Biochemist: A phenylalanine near the end of a helix catches the eye at this site, in the integrase catalytic domain of the Gag-Pro-Pol polyprotein from sheep pulmonary adenomatosis virus.

The target reads: RGLRPNHLWQTDVTHIPQFGRLKYVHVSIDTFSNFLMASLHTGESTRHCIQHLLFCFSTSGIPQTLKTDNGPGYTSRSFQRFCLSFQIHHKTGIPYNPQGQGIVERAHQRIKHQLLKQKKGNELYSPSPHNALNHALYVLNFLTLDTEGNSAAQRFWGER

Our starting design, an 84-residue minibinder, reads: EDDFTLAELIKQLFGFLESQFRFGISSNDDAAEEVDLVVEFAEDFMRENGKPSDIDEMDDDEFVDFVMKLFNRMKEVFPKRFSR

Predicted complex (target, then binder):
């Protein structure tokens, strides 16, 4: 749905109860490339949403537009002030609208599926939640190829 | 699992600036100068504003104000990097 990398991101929070206190998984996706960004937090407050986005900015840049649902972490005045200060146009989608938020919901499913595959393949080790998530993101961003043979990372950074 | 420190926040913002605005870091000399600039900036910022006693105890409005104060100070110190 974005016209180029960093044009439009979708961001949402999902839960992975197996991660215990770090069960709040904040996920951002660049809608042009499908490049995934995610971090673990102890909650889904505005503070946690901002910390996630600052993490994304430090590695991936700042989106022109950020689309979220109407969760309380994204609808606070503090979050609006944050977006305005970084010159991000914040858009909210209608809840349960597949055209509005479907991309990031599918991203949640891909992450959860990949984590299950890693757990089955490595039963003797119990990696930290951060290591498990980082490994899943590496697979999904760099090893999974589209029909043209390109990874999400190749589409995001434009190296062909 | 711990919340990040002021120094880590500055590193995240500075890294973001490098990725978006291209500081022109190209060699080891440029990289060393950028680290010194970040440390000097952090020391100056804390001298002017006081070191926050605990970022974790800030409420959301205080946290956003803190991040914005830091970011605006960076724009003042590095104006040519933010002229876009």
């Amino acid at each position: 749905r974005g016209l180029r990398p960093n044009h439009l991101w979708q961001t949402d929070v999902t839960h992975i109860p197996q991660f215990g206190r770090l069960k709040y998984v904040h996920v951002s996706i660049d809608t042009f490339s499908n490049f995934l960004m995610a971090s673990l937090h102890t909650g889904e407050s505005t503070r946690h949403c901002i910390q996630h986005l600052l993490f994304c900015f430090s590695t991936s840049g700042i989106p022109q537009t950020l689309k979220t649902d109407n969760g309380p972490g994204y609808t606070s005045r503090s979050f609006q002030r944050f977006c305005l200060s970084f010159q991000i146009h914040h858009k909210t989608g209608i809840p349960y609208n597949p055209q509005g938020q479907g991309i990031v919901e599918r991203a949640h499913q891909r992450i959860k599926h990949q984590l299950l595959k890693q757990k089955k393949g490595n039963e003797l080790y119990s990696p930290s939640p951060h290591n498990a998530l980082n490994h899943a993101l590496y697979v999904l961003n760099f090893l999974t190829l589209d029909t043209e043979g390109n990874s999400a990372a190749q589409r995001f950074w434009g190296e062909r | 699992e711990d919340d990040f420190t002021l120094a880590e926040l500055i590193k995240q913002l500075f890294g973001f600036l490098e990725s978006q605005f291209r500081f022109g870091i190209s060699s080891n000399d440029d990289a060393a100068e950028e680290v010194d600039l970040v440390v000097e900036f952090a020391e100056d910022f804390m001298r002017e504003n006081g070191k926050p006693s605990d970022i974790d105890e800030m409420d959301d409005d205080e946290f956003v104000d803190f991040v914005m104060k830091l970011f605006n100070r960076m724009k003042e110190v590095f104006p040519k990097r933010f002229s876009r």

Structural biologist: That is the target's F86, on a largely helical surface mixing hydrophobic side chains with polar ones and arginines. The structures are computed rather than measured, as is every verdict on whether an edit helps, harms or preserves binding.

Biochemist: The starting design has no reliable modelled placement on the target. What does S19I+D56N do?

Structural biologist: Predicted binding is stronger, and this variant becomes the running best. The binder now settles into position, with I19 in its first helix resting on the target's T59, and N56 in a loop grazing the target's R47 and Q51. Isoleucine offers more nonpolar surface than serine, and asparagine removes a charge, but either edit could be responsible.

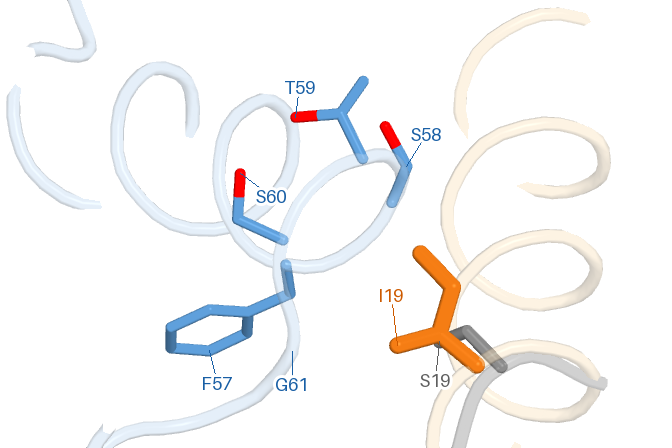
S19I beside the target's T59 and its neighbours, with the old side chain gray, the new one orange and target residues blue. Here and below, any dashes link polar atoms that lie close in one sampled model; the text follows the consensus of the predictions, so the two can differ.

Biochemist: And L9A, also in the first helix?

Structural biologist: A predicted loss. L9 only brushes the target's L54, yet with alanine there the binder has no dependable placement. The leucine may support the binder's own fold as well as the edge of the interface.

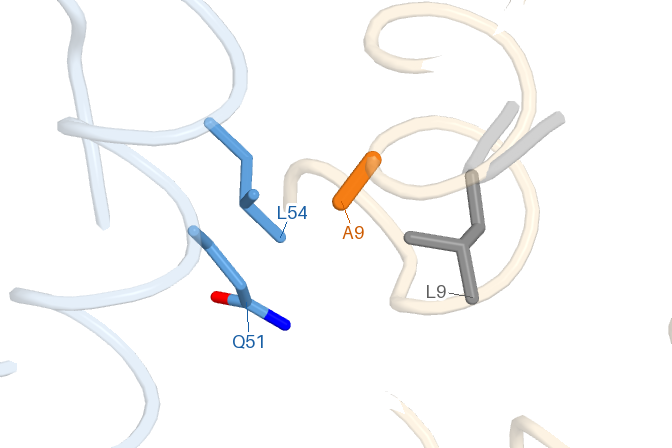
L9A near the target's Q51 and L54.

Biochemist: What about F16I, along the same helix?

Structural biologist: Predicted affinity rises sharply, making this the running best. F16 lies against the target's F57, I62 and F86. I16 keeps F57 and I62 but trades F86 for S58, while the binder's I19 picks up the target's G61. A smaller side chain that is still hydrophobic probably lets the helix seat more snugly.

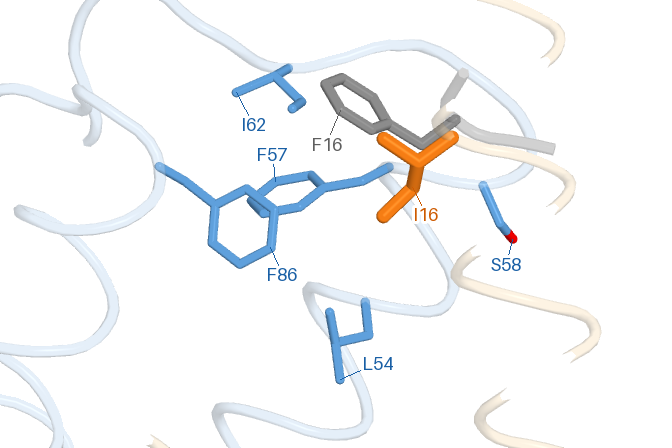
F16I among the target's F57, S58, I62 and F86.

Biochemist: How does I16N+D65E fare?

Structural biologist: It is a far poorer predicted binder, with no trustworthy pose. Asparagine puts a polar amide where I16 meets the target's hydrophobic F57 and I62. D65, in the binder's third helix, forms a salt bridge with the target's R81, and glutamate keeps that charge. I therefore suspect I16N, though the edits are not separated.

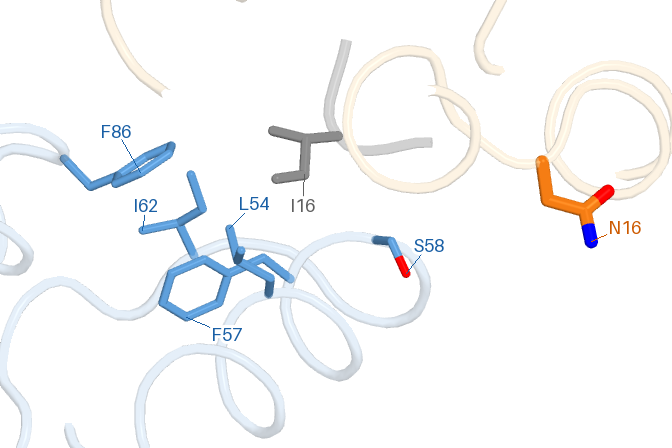
I16N laid onto the earlier design's pose, near the target's F57, S58 and I62.

Biochemist: What happens with L13S?

Structural biologist: Predicted binding is much weaker, and the model cannot place the binder with confidence. L13 makes only glancing contact with the target's L54, too little to explain this. Serine is small, polar and less suited to a helix, so it may undermine the structure that presents the binder's I16.

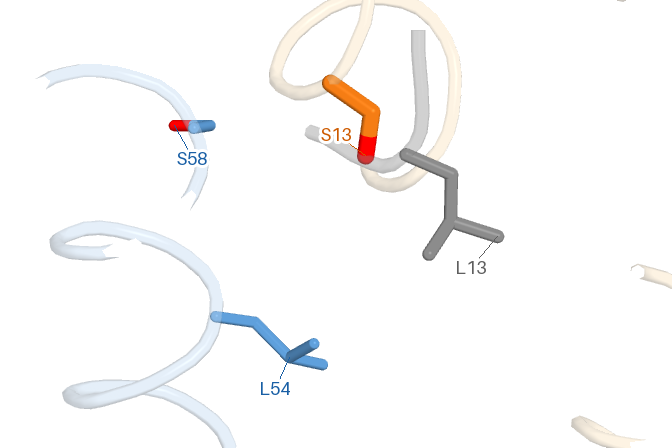
L13S laid onto the earlier design's pose, beside the target's L54 and S58.

Biochemist: And N56F+V67F?

Structural biologist: A large predicted loss. F56 still skims the target's R47 but leaves Q51. In the third helix, V67 touches the target's F86, whereas F67 also reaches L54 and F82. Other contacts shift: the binder's I19 loses the target's S60 and G61, its V64 swaps F82 for S78, and its I16 gains F86. The ring at 67 may wedge the binder out of position, though N56F could contribute.

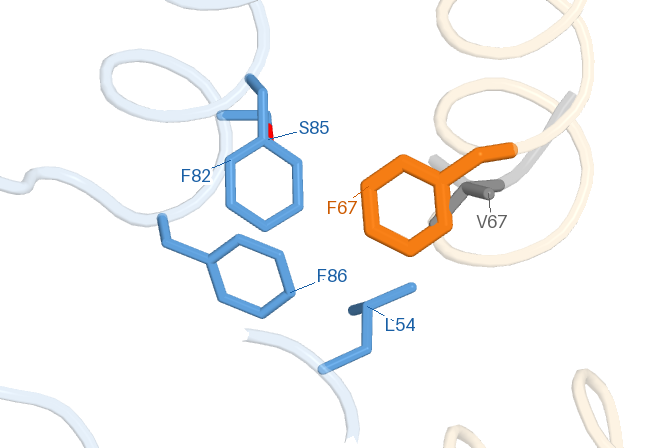
V67F among the target's L54, F82, S85 and F86.

Biochemist: What do the loop edits I55T+D59S give?

Structural biologist: Predicted binding is about the same, so the running best stands. Both positions hydrogen-bond to the target's R47 through the backbone, before and after, which plausibly explains why their side chains can vary. The binder's Q12 loses touch with the target's F55 at no evident cost.

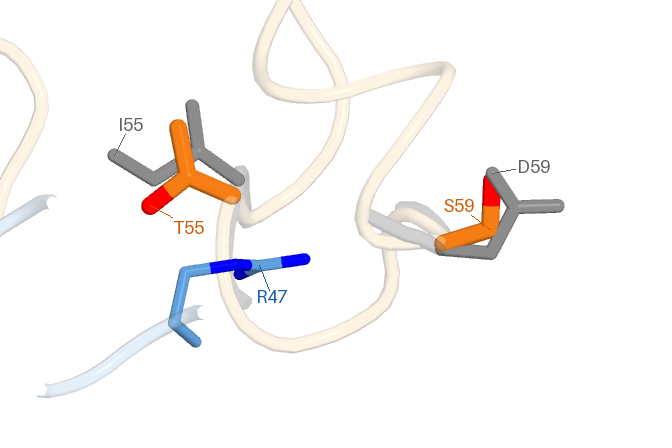
I55T+D59S near the target's R47.

Biochemist: How about Q12K+V64K?

Structural biologist: By the model, this variant is far less likely to bind, and it finds no convincing pose. In the running best, Q12 lies across the target's L54, F55 and S58, and V64 against its R81 and F82. Both lysines bring charge to hydrophobic surface, and K64 may also be repelled by R81. Either could do the damage.

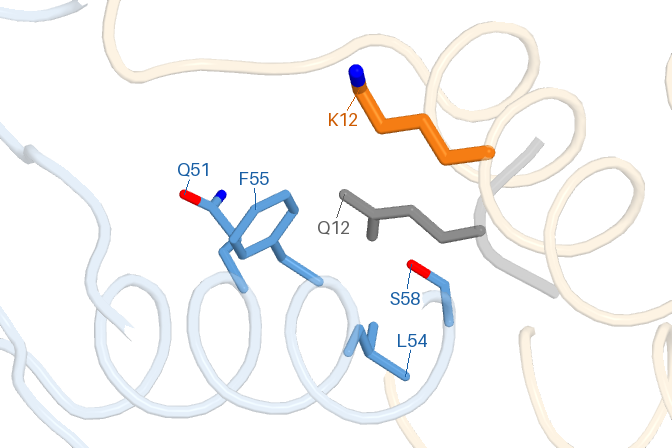
Q12K laid onto the earlier design's pose, by the target's L54, F55 and S58.

Biochemist: What comes of F14I+F71Y?

Structural biologist: A predicted gain, and the variant takes over as the running best. Position 14, in the first helix, has no persistent target contact with either side chain. Y71, in the third, keeps an aromatic ring against the target's F86 and adds a hydroxyl. The binder's Q20 now meets the target's I62, hinting at a small adjustment in fit, but the contacts do not reveal which edit helps.

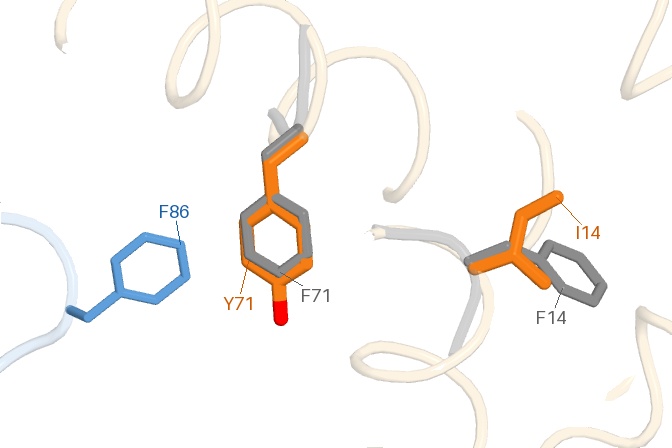
F14I+F71Y, with the target's F86.

Biochemist: And D2T+N56Q?

Structural biologist: Predicted affinity falls. D2, in the loop at the binder's N-terminus, touches and hydrogen-bonds to the target's T42, while T2 holds no lasting contact. Q56 still grazes the target's R47 but no longer Q51. The missing hydrogen bond is a plausible cause, although neither edit appears alone.

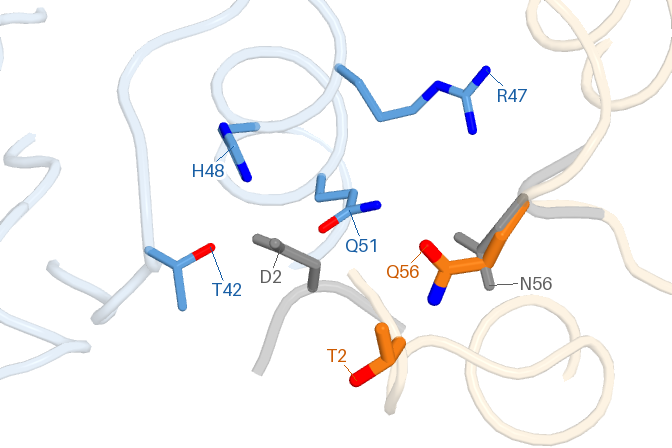
D2T+N56Q, with the target's T42, R47 and Q51.

Biochemist: What does Q12H do?

Structural biologist: It leaves predicted affinity essentially level and is not carried forward. Histidine covers the target's L54, F55 and S58 just as glutamine does, so a mostly neutral polar side chain of similar size seems acceptable here. The contact between the binder's Q20 and the target's I62 drops out.

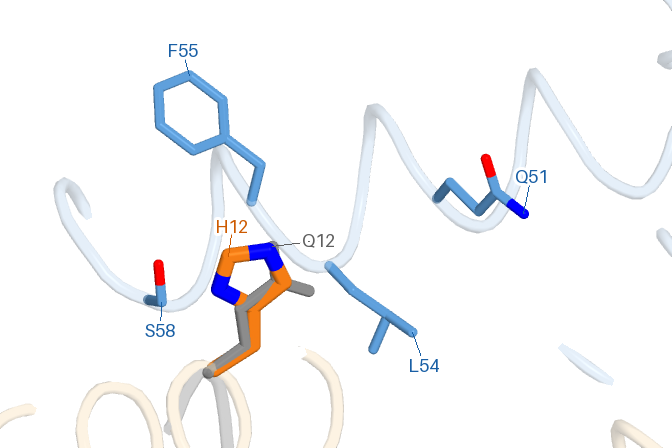
Q12H against the target's L54, F55 and S58.

Biochemist: And K51I+I55V, in the loop before the third helix?

Structural biologist: The model sees no real change, and the running best stays. Position 51 has no regular target contact either way. I55 only skims the target's R47 in the running best, while V55 makes a backbone hydrogen bond to it. The binder's I16 and F63 gain the target's I62 and L54 respectively, as its Q12 loses F55 and its Q20 loses I62. These exchanges may simply cancel.

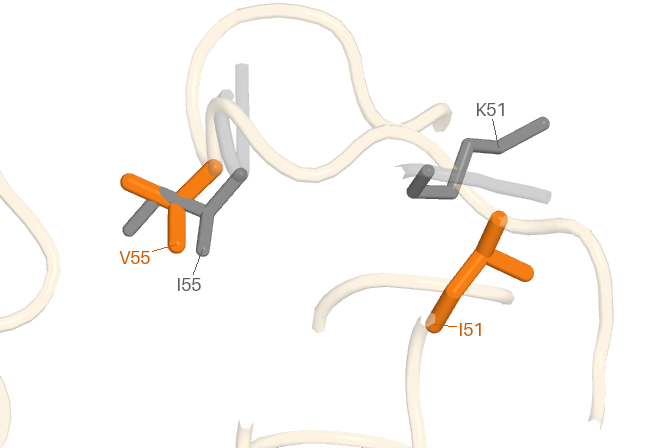
K51I+I55V, with no target residue close enough to be drawn.

Biochemist: What about V64D?

Structural biologist: Predicted binding weakens drastically, and no reliable pose remains. An aspartate might seem a natural partner for the target's R81, but V64 also rests on the target's F82. Burying a carboxylate against that ring probably costs more than a salt bridge could repay. With the earlier lysine variant, this suggests that position 64 needs a nonpolar side chain.

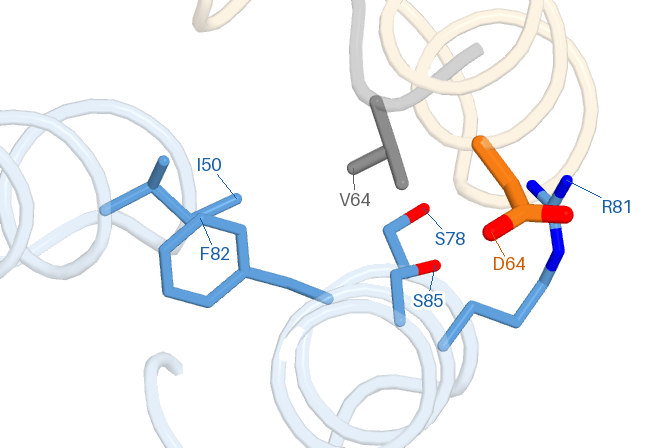
V64D laid onto the earlier design's pose, near the target's R81 and F82.

Biochemist: How does L37E, in the second helix, turn out?

Structural biologist: Predicted binding holds steady, and the edit is not kept. Neither side chain engages the target consistently, which probably explains why a charge is tolerated here. The target's I62 exchanges the binder's Q20 for its I16.

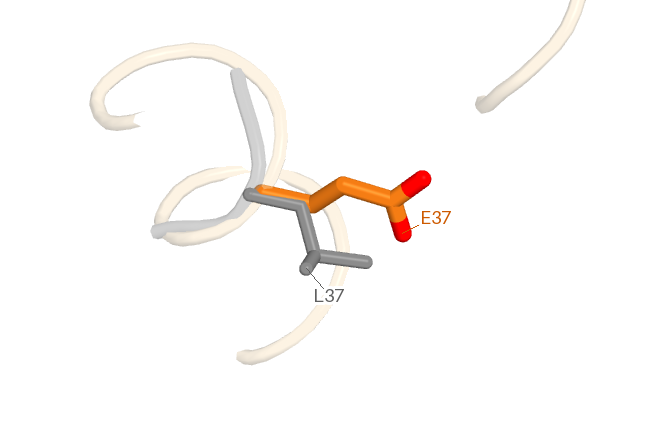
L37E, with no target residue near enough to be shown.

Biochemist: And L9W+Q20Y?

Structural biologist: A much poorer predicted binder, whose placement becomes uncertain. Large rings replace L9, which brushes the target's L54, and Q20, which touches its I62. Either might crowd the first helix. Given the alanine result, position 9 may need something close to leucine's size, though tryptophan's own effect is not isolated.

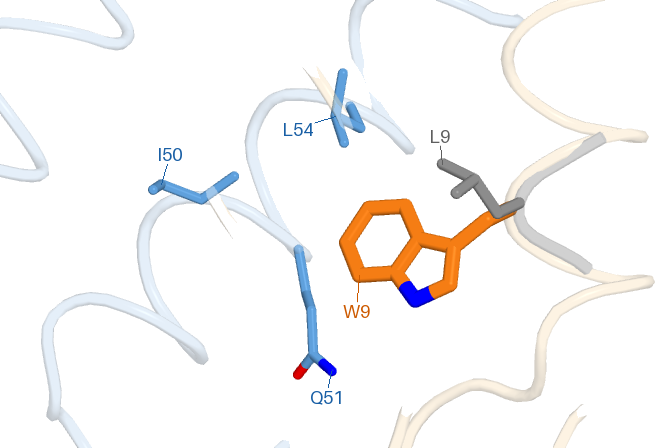
L9W beside the target's I50, Q51 and L54.

Biochemist: What is the verdict on M58D+V67I?

Structural biologist: Predicted affinity drops steeply. M58, in the binder's loop, makes a backbone hydrogen bond to the target's R47, whereas D58 has no stable target contact. V67 sits firmly on the target's F86, but I67 only grazes I50, L54 and F86. The binder's N56 gains a backbone bond to R47, and its I16 gains the target's I62, without making up the loss. A disturbed loop or a poorer fit at 67 could each explain it.

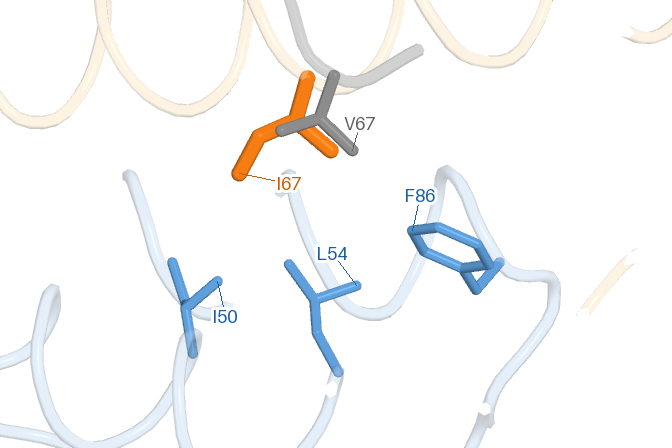
V67I near the target's I50, L54 and F86.

Biochemist: Which design is best overall?

Structural biologist: The one carrying F14I+F16I+S19I+D56N+F71Y. It is a far better predicted binder than the start, with a confidently modelled interface.

Its sequence is: EDDFTLAELIKQLIGILEIQFRFGISSNDDAAEEVDLVVEFAEDFMRENGKPSDINEMDDDEFVDFVMKLYNRMKEVFPKRFSR

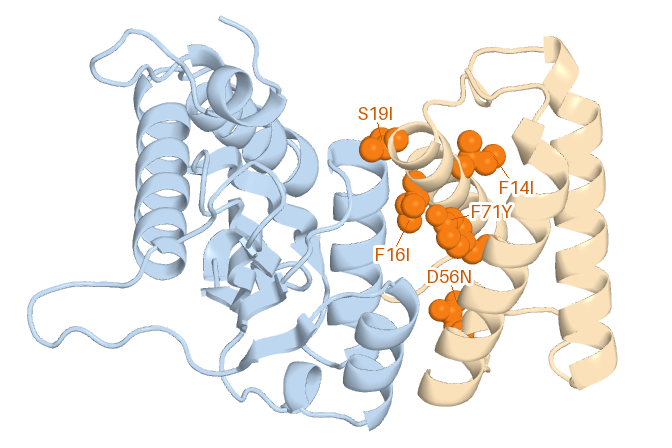
The final complex, with the target pale blue, the binder pale orange and side chains that differ from the start as orange spheres.

Biochemist: So what does this target want from a binder?

Structural biologist: The predictions favor two helices laid across its hydrophobic patch. On the binder's first helix, they favor isoleucine over phenylalanine at 16, against the target's F57 and S58, with I19 along the target's T59, S60 and G61. Position 12 accepts glutamine or histidine, while L9 and L13 are best kept despite their light contact.

On the binder's third helix, the favored arrangement has compact valines at 64 and 67 and an aromatic ring at 71. The binder's V64 meets the target's F82, its V67, M68 and Y71 gather around F86, and its F63 covers R47 and I50.

Polar contacts border this patch. The binder's D60 pairs with the target's R47, which also bonds to the binder's backbone at 58 and 59. The binder's D61 and D65 pair with the target's R81, and its D2 bonds to T42, though none of these acids is changed in isolation.

The predictions argue against charge at binder position 64 and against small replacements at 9 or 13. Less certainly, since the evidence comes from paired edits, they disfavor a polar residue at 16, lysine at 12, aspartate at 58 and added bulk at 9, 20 or 67.